The target was the flagellar protein FlgN from Pontibacter, possibly a single domain of it. Its binding site ran along helices bearing both charged and hydrophobic side chains, and extended onto neighbouring loops and a short strand.

Target sequence: MENLVEYLDESLVPLEEKTKTYLDVEHNIRLLEVELLSLQSIRPDFSPDSQDAEQSASAGNLSRKLNDKEKRLAELVEYYKALRQEVINMLPETNRLFELNLGYGPSMVGYFTIDPETHQPLPEPVLRIVH

Starting minibinder, 73 residues: SKVSEIREVLMEFEKSNPPGAIDFIYEFRRARRRSRSEEEFVRAFRPAVRRLAVAYPDDNHDEFIEELLRILQ

Predicted structure:
């Protein structure tokens, strides 16, 4: 039995809530990644001799700022991975889309190991959220 | 440098907010951190781009994916 229609009801609320949190964390990661890309463009791309970078007070402050933001990003990425797995575990089946209400009208979520059009295996399974 | 060119492409990619942008930028940062040279960076990042292009087969990505791969030759 296709579960698409039956799972548009209250039984999908935990999945909807988890998916919303997952997307919120994704958004925060994206903001931080863009910020880090911008900050890192100030430094040399490959610094085999870090002595020159460490001898500048400005470089030391930038390095600390980058390290702090990298730590926050790593924490968000770990949380994101955990949320992703929870969403995957809440899906009734793989290789199918399920309709969810994410606050913008219906959205579709599914976890795929096979390309549904070509029937070819994907190199890596992918969680897809479609609006 | 190739790193700088890739960074510019990824920043433009992020503006259009496509699915998978996080993963492309994450793999870029991972490859950059783990590499001591441009050659090591290219060797690490090129396979990641190819893998992600298959995982996110969105027609809107084709131009950016082609540009990334061109730089990574």

Every structure and binding effect described here was computed, and none was measured.

At the start, the binder's first helix lay along target R30, V34, L37 and S41 and reached the loop at D45 and F46. Its second helix covered the target from E26 to Q40 and also met E70 and L73. Its third helix and the following loop touched target P123, E124 and V126. Each candidate was made by editing the best binder so far, called the template.

## Candidate 1: positions 25, 35 and 37

The edits were I25→G + S35→Q + S37→M, and the predicted verdict was destabilizing for binding. In the second helix, I25 had rested against target E33 and L37, while both loop serines only grazed target F46. The candidate could not be placed reliably. Glycine removes packing and favors helices poorly, a plausible cause, though it was not tested alone.

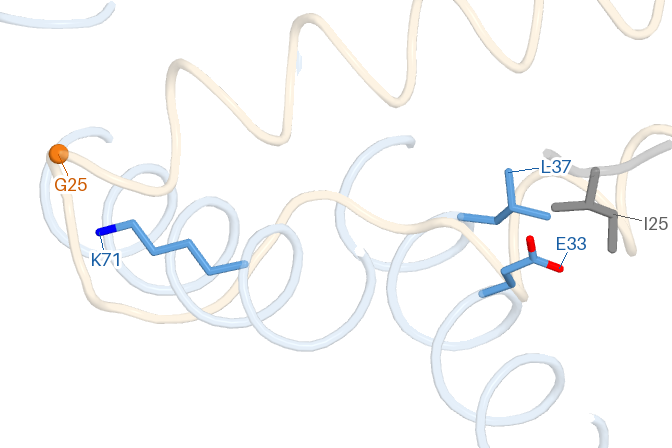
I25→G laid onto the earlier pose near target E33, L37 and K71, with the old side chain gray, the new residue orange and the target's residues blue. Here and below, any dashes link polar atoms that lie close in one sampled model; the discussion ignores those that don't recur across predictions.

## Candidate 2: positions 25 and 57

Once I25→R + P57→D was introduced, predicted binding weakened, and no dependable bound structure emerged. Arginine put a charge where isoleucine had met target L37 and E33. The loop residue P57 had only brushed target R128, but its rigidity may have mattered, so either edit could have been responsible.

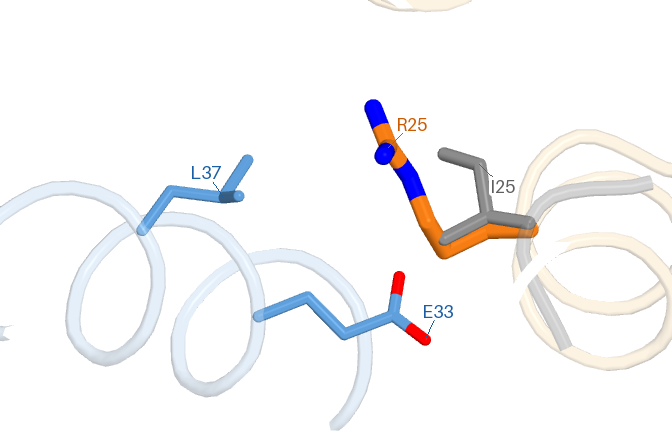
I25→R beside target E33 and L37.

## Candidate 3: positions 41 and 51

The model suggested that F41→M + R51→I hindered recognition of the target. These third-helix edits removed an aromatic ring that had lain against target F46 and a charge that had paired with target E124. The new arrangement was uncertain, and the two losses could not be separated.

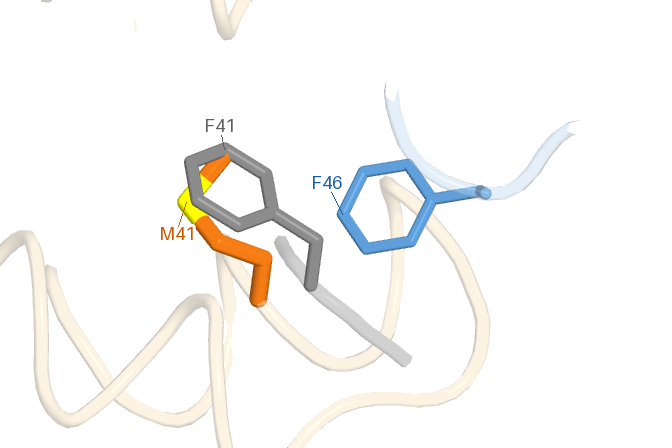
F41→M beside target F46.

## Candidate 4: position 25

For I25→V, the computed verdict was roughly neutral for binding. The shorter valine kept its contact with target E33 but no longer reached L37, and binder E14 came close to the like charge of target E33. A smaller hydrophobic side chain appeared tolerable here, but the starting design remained the template.

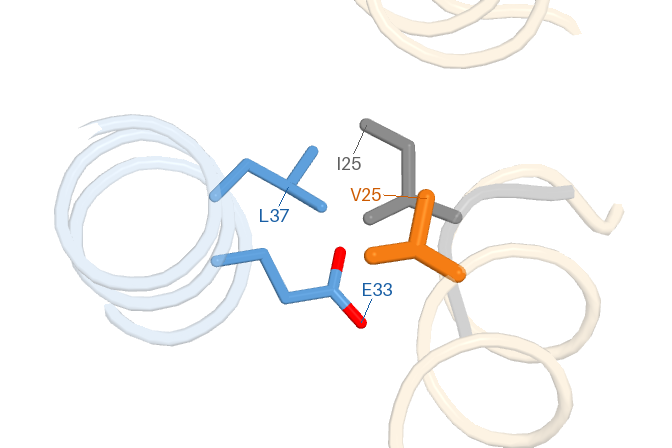
I25→V with target E33 and L37.

## Candidate 5: position 55

With A55→L in place, the design became a tighter binder in the prediction. Alanine, at the end of the third helix, had scarcely reached target V126, whereas leucine settled against target E124. The longer side chain probably filled unused space, since even glutamate offers nonpolar carbons for packing. The edit was carried forward.

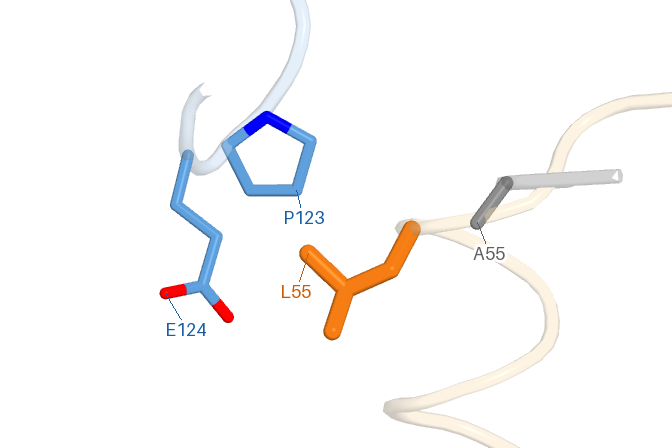
A55→L near target P123 and E124.

## Candidate 6: position 7

Modelling suggested that R7→H left recognition of the target about the same. From the first helix, arginine had touched target L37 and S41 and formed a salt bridge with D45. Histidine kept only the L37 contact, and binder R32 lost its hydrogen bond to target Q40. Those polar links apparently added little net benefit, but the template kept R7.

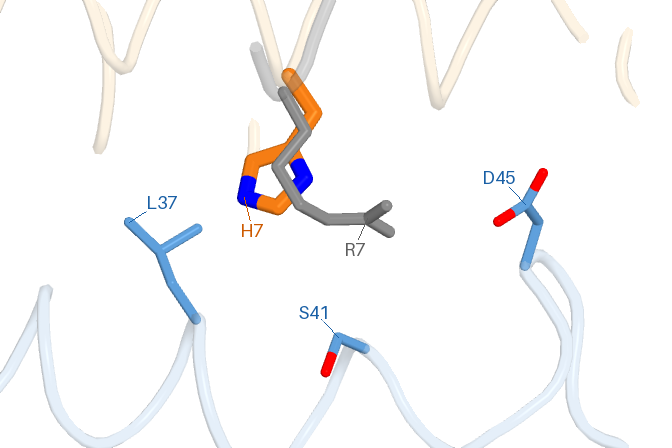
R7→H with target L37, S41 and D45.

## Candidate 7: position 21

The edit A21→R was predicted to be destabilizing for binding. This second-helix alanine had made only glancing contact with target E33, and the candidate had no trustworthy placement. The contacts did not explain the decline, although crowding or repulsion from target R30 was conceivable.

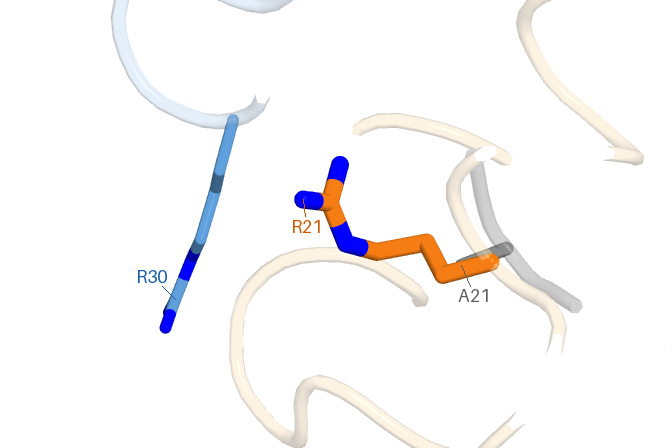
A21→R near target R30.

## Candidate 8: position 33

Once R33→Y was made, the binder was expected to hold more weakly. This second-helix arginine had formed a salt bridge with target E70, which uncharged tyrosine could not reproduce. That loss was a reasonable explanation in this template, though the tyrosine's position remained unresolved.

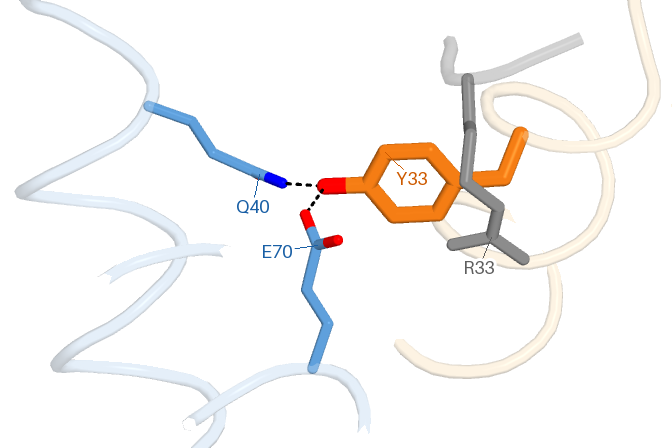
R33→Y with target Q40 and E70.

## Candidate 9: positions 28 and 36

According to the model, F28→L + R36→L hindered recognition. Binder F28 had leaned on target L37 from the second helix, while the loop residue R36 had hardly met target F46. Losing the ring may have loosened the interface or the binder's own core, but paired edits and an uncertain complex left the cause open.

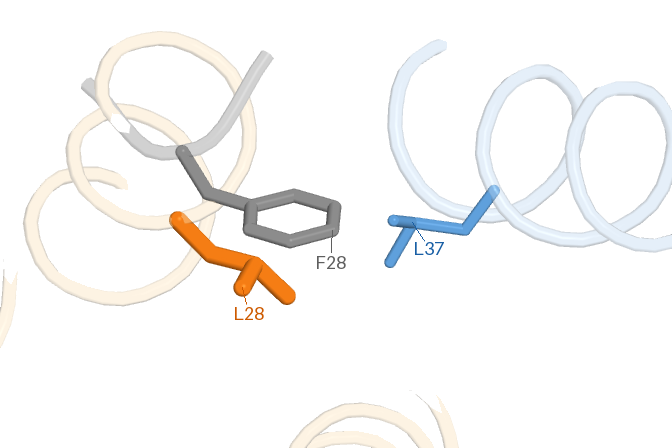
F28→L beside target L37.

## Candidate 10: positions 11, 14 and 54

The edits were M11→R + E14→L + V54→L, and the predicted verdict was stabilizing for binding. In the first helix, M11 had packed against target V34 and L37. Arginine instead hydrogen-bonded to target S38 and the backbone of L37. Binder L14 gave up glutamate's salt bridge and backbone hydrogen bond to target R30, and lay across R30, E33 and V34. Binder L54 touched target P123, as valine had.

Elsewhere, binder R29 gained a salt bridge to target E33 and a hydrogen bond to Q40, while binder R32 switched its hydrogen bond from target Q40 to the D45 backbone. Binder R33 and F41 lost their respective contacts with target E70 and F46. Leucine may have suited the carbon-rich stems of the target's charged side chains, but no edit could be credited alone. All three entered the template.

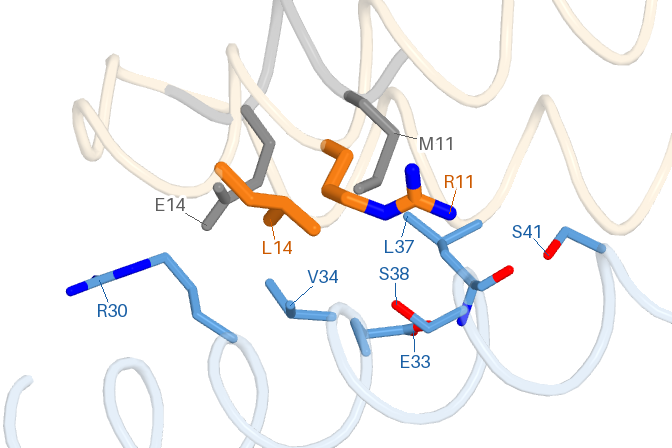
E14→L and M11→R along target R30, E33, V34, L37, S38 and S41.

## Candidate 11: positions 29, 37 and 54

After R29→M + S37→Y + L54→Y, the design became a far weaker binder in the prediction, with no reliable docking. Methionine could not preserve the polar links from binder R29 to target E33 and Q40. The tyrosines also added bulk at positions near target F46 and P123, so lost charge pairing and crowding were both possible.

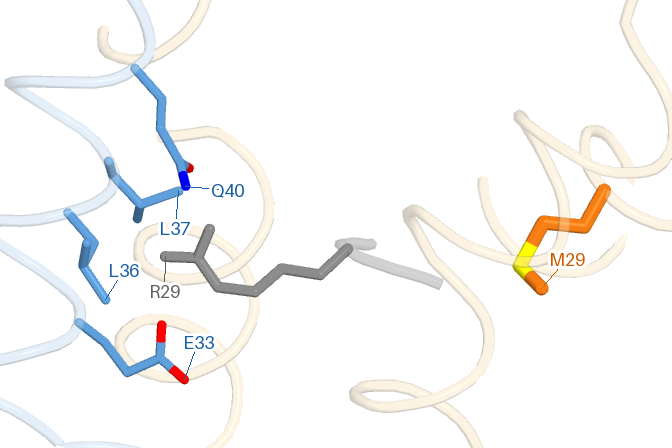
R29→M laid onto the earlier pose, with target E33, L36, L37 and Q40.

## Candidate 12: position 19

The model suggested that P19→E severely hindered recognition. This proline, in the loop before the second helix, had no consistent target contact, so lost contacts could not explain the result. The candidate's placement was uncertain. Proline may have held the loop in a useful shape, or the new negative charge may have been unwelcome near target E26.

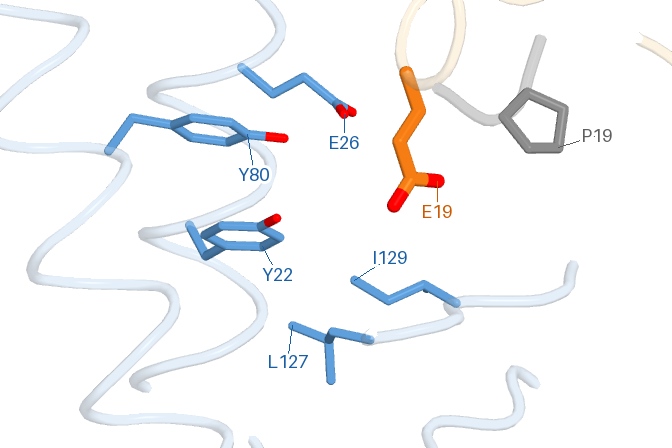
P19→E near target Y22, E26, Y80, L127 and I129.

## Candidate 13: positions 11 and 22

For R11→L + I22→W, the computed verdict was strongly destabilizing for binding. Binder I22, in the second helix, had nestled among target E26, I29, R30 and Y80, where tryptophan may have been too large. Leucine also lacked the groups that had bonded binder R11 to target S38 and the L37 backbone. No credible complex was available to distinguish these effects.

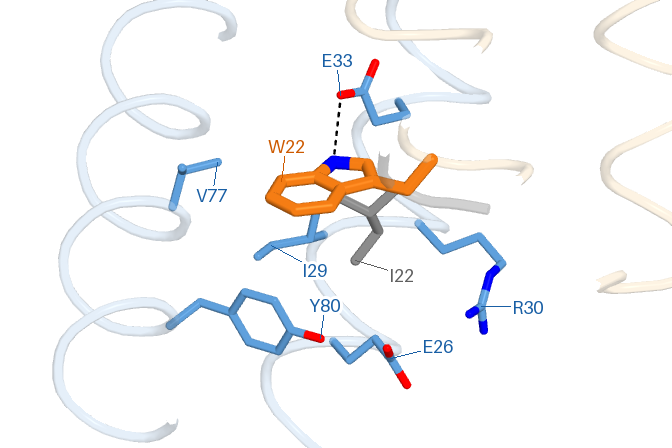
I22→W among target E26, I29, R30, E33, V77 and Y80.

## Candidate 14: positions 22 and 57

Once I22→T + P57→W was introduced, predicted binding became far weaker and the bound geometry unclear. Threonine brought a hydroxyl to a position facing target I29 and Y80, where burying it could be costly. Tryptophan replaced a compact loop proline that had rested on target R128. Either edit might have done the damage.

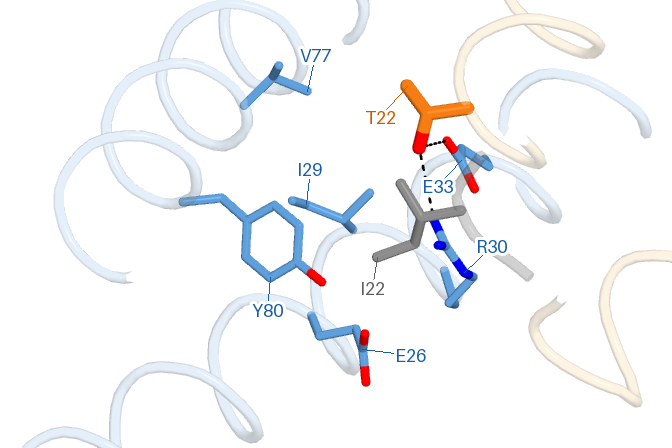
I22→T among target E26, I29, R30, E33, V77 and Y80.

## Candidate 15: positions 25 and 32

Modelling indicated that I25→M + R32→L greatly enhanced recognition. In this template I25 had touched only target E33, and the flexible methionine reached L37 too. Further along the second helix, L32 exchanged arginine's salt bridge and hydrogen bond with target D45 for packing against F46. Binder R29 also gained contact with target L73.

The hydrogen bonds from binder S1 to target D45 and from binder R11 to the target L37 backbone disappeared, as did binder F28's contact with L37. Better coverage of hydrophobic surface probably outweighed these losses, though each edit's share was unknown. Both were carried forward.

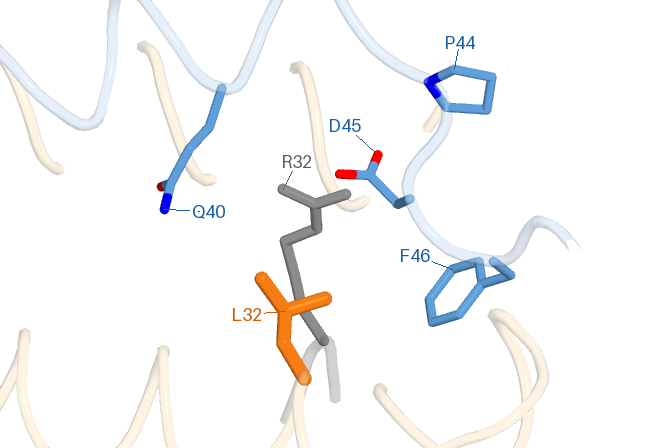
R32→L with target Q40, P44, D45 and F46.

## Candidate 16: positions 3, 25 and 37

The edits V3→N + M25→F + S37→I were predicted to be strongly destabilizing for binding. Binder V3 had sat against target D45 and F46, and binder M25 against target E33 and L37, while binder S37 was peripheral. Polar asparagine or a rigid phenylalanine ring may have fitted poorly, but the candidate yielded no dependable structure to check this against.

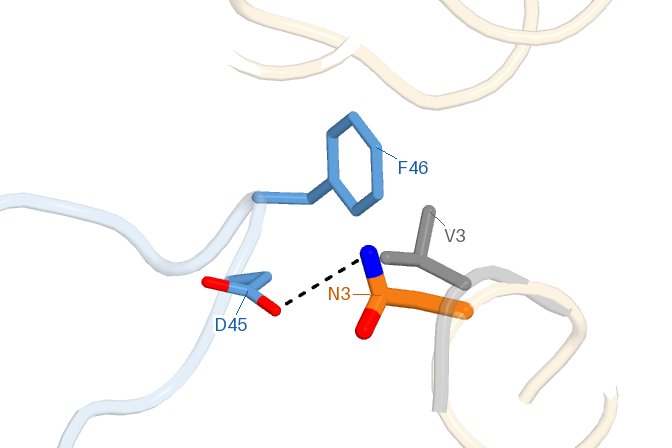
V3→N beside target D45 and F46.

## Candidate 17: position 22

With I22→V introduced, the design became a tighter binder in the model. Valine kept the contacts with target I29 and Y80 and gave up R30. Binder L14 gained a backbone hydrogen bond to target R30, and binder R51 and L55 gained packing against target P123 and V126, respectively. Trimming a carbon while staying hydrophobic may have let the whole binder seat better. The edit joined the template.

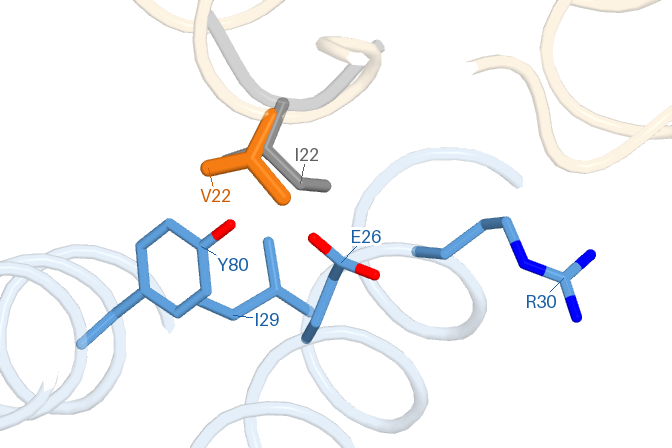
I22→V among target E26, I29, R30 and Y80.

## Candidate 18: position 15

The model suggested that K15→F had little effect on recognition. Lysine and phenylalanine alike only skimmed target R30 from the first helix, so the ring apparently found little to cover. The edit was not kept.

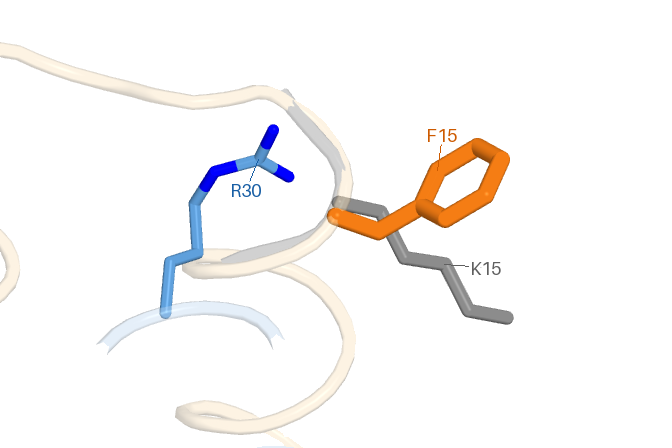
K15→F near target R30.

## The resulting design

Candidate 17 was the best overall, with a confidently modelled interface and far better predicted binding than the start. It carried M11→R + E14→L + I22→V + I25→M + R32→L + V54→L + A55→L.

Final sequence: SKVSEIREVLREFLKSNPPGAVDFMYEFRRALRRSRSEEEFVRAFRPAVRRLALLYPDDNHDEFIEELLRILQ

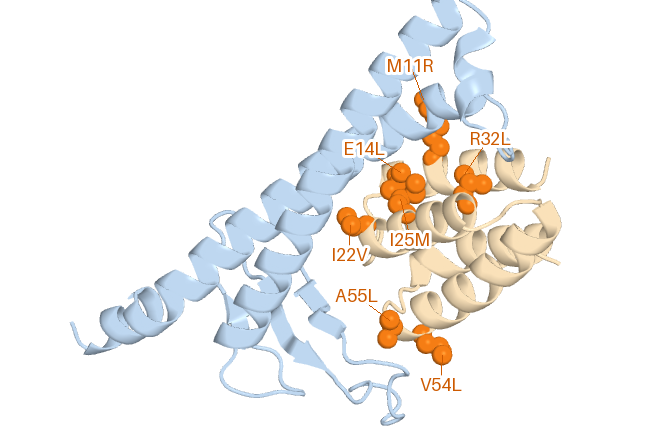
The whole final complex, with the target pale blue, the binder pale orange and side chains that differ from the start as orange spheres.

The predictions favored aliphatic binder side chains matched to the available space: L14 across target R30, E33 and V34, V22 against I29 and Y80, M25 over E33 and L37, V3 and L32 against F46, and L54 and L55 around P123. Only V22 and L55 showed their benefit as single edits.

Polar contacts surrounded this packing in the final model. Binder R11 bonded to target S38, binder N17 to target R30, and binder R29 to target E33 and Q40. Binder D23, Y26 and R51 met target R84, K81 and E124, respectively. The salt bridge from binder R7 appeared dispensable.

The predictions also favored keeping binder P19 and A21 despite their scant contacts, and disfavored tyrosine at binder position 33. Bulky or polar residues at 22, glycine, arginine or phenylalanine at 25, and loss of the charge at 29 all looked worth avoiding, although each was tried only alongside other edits.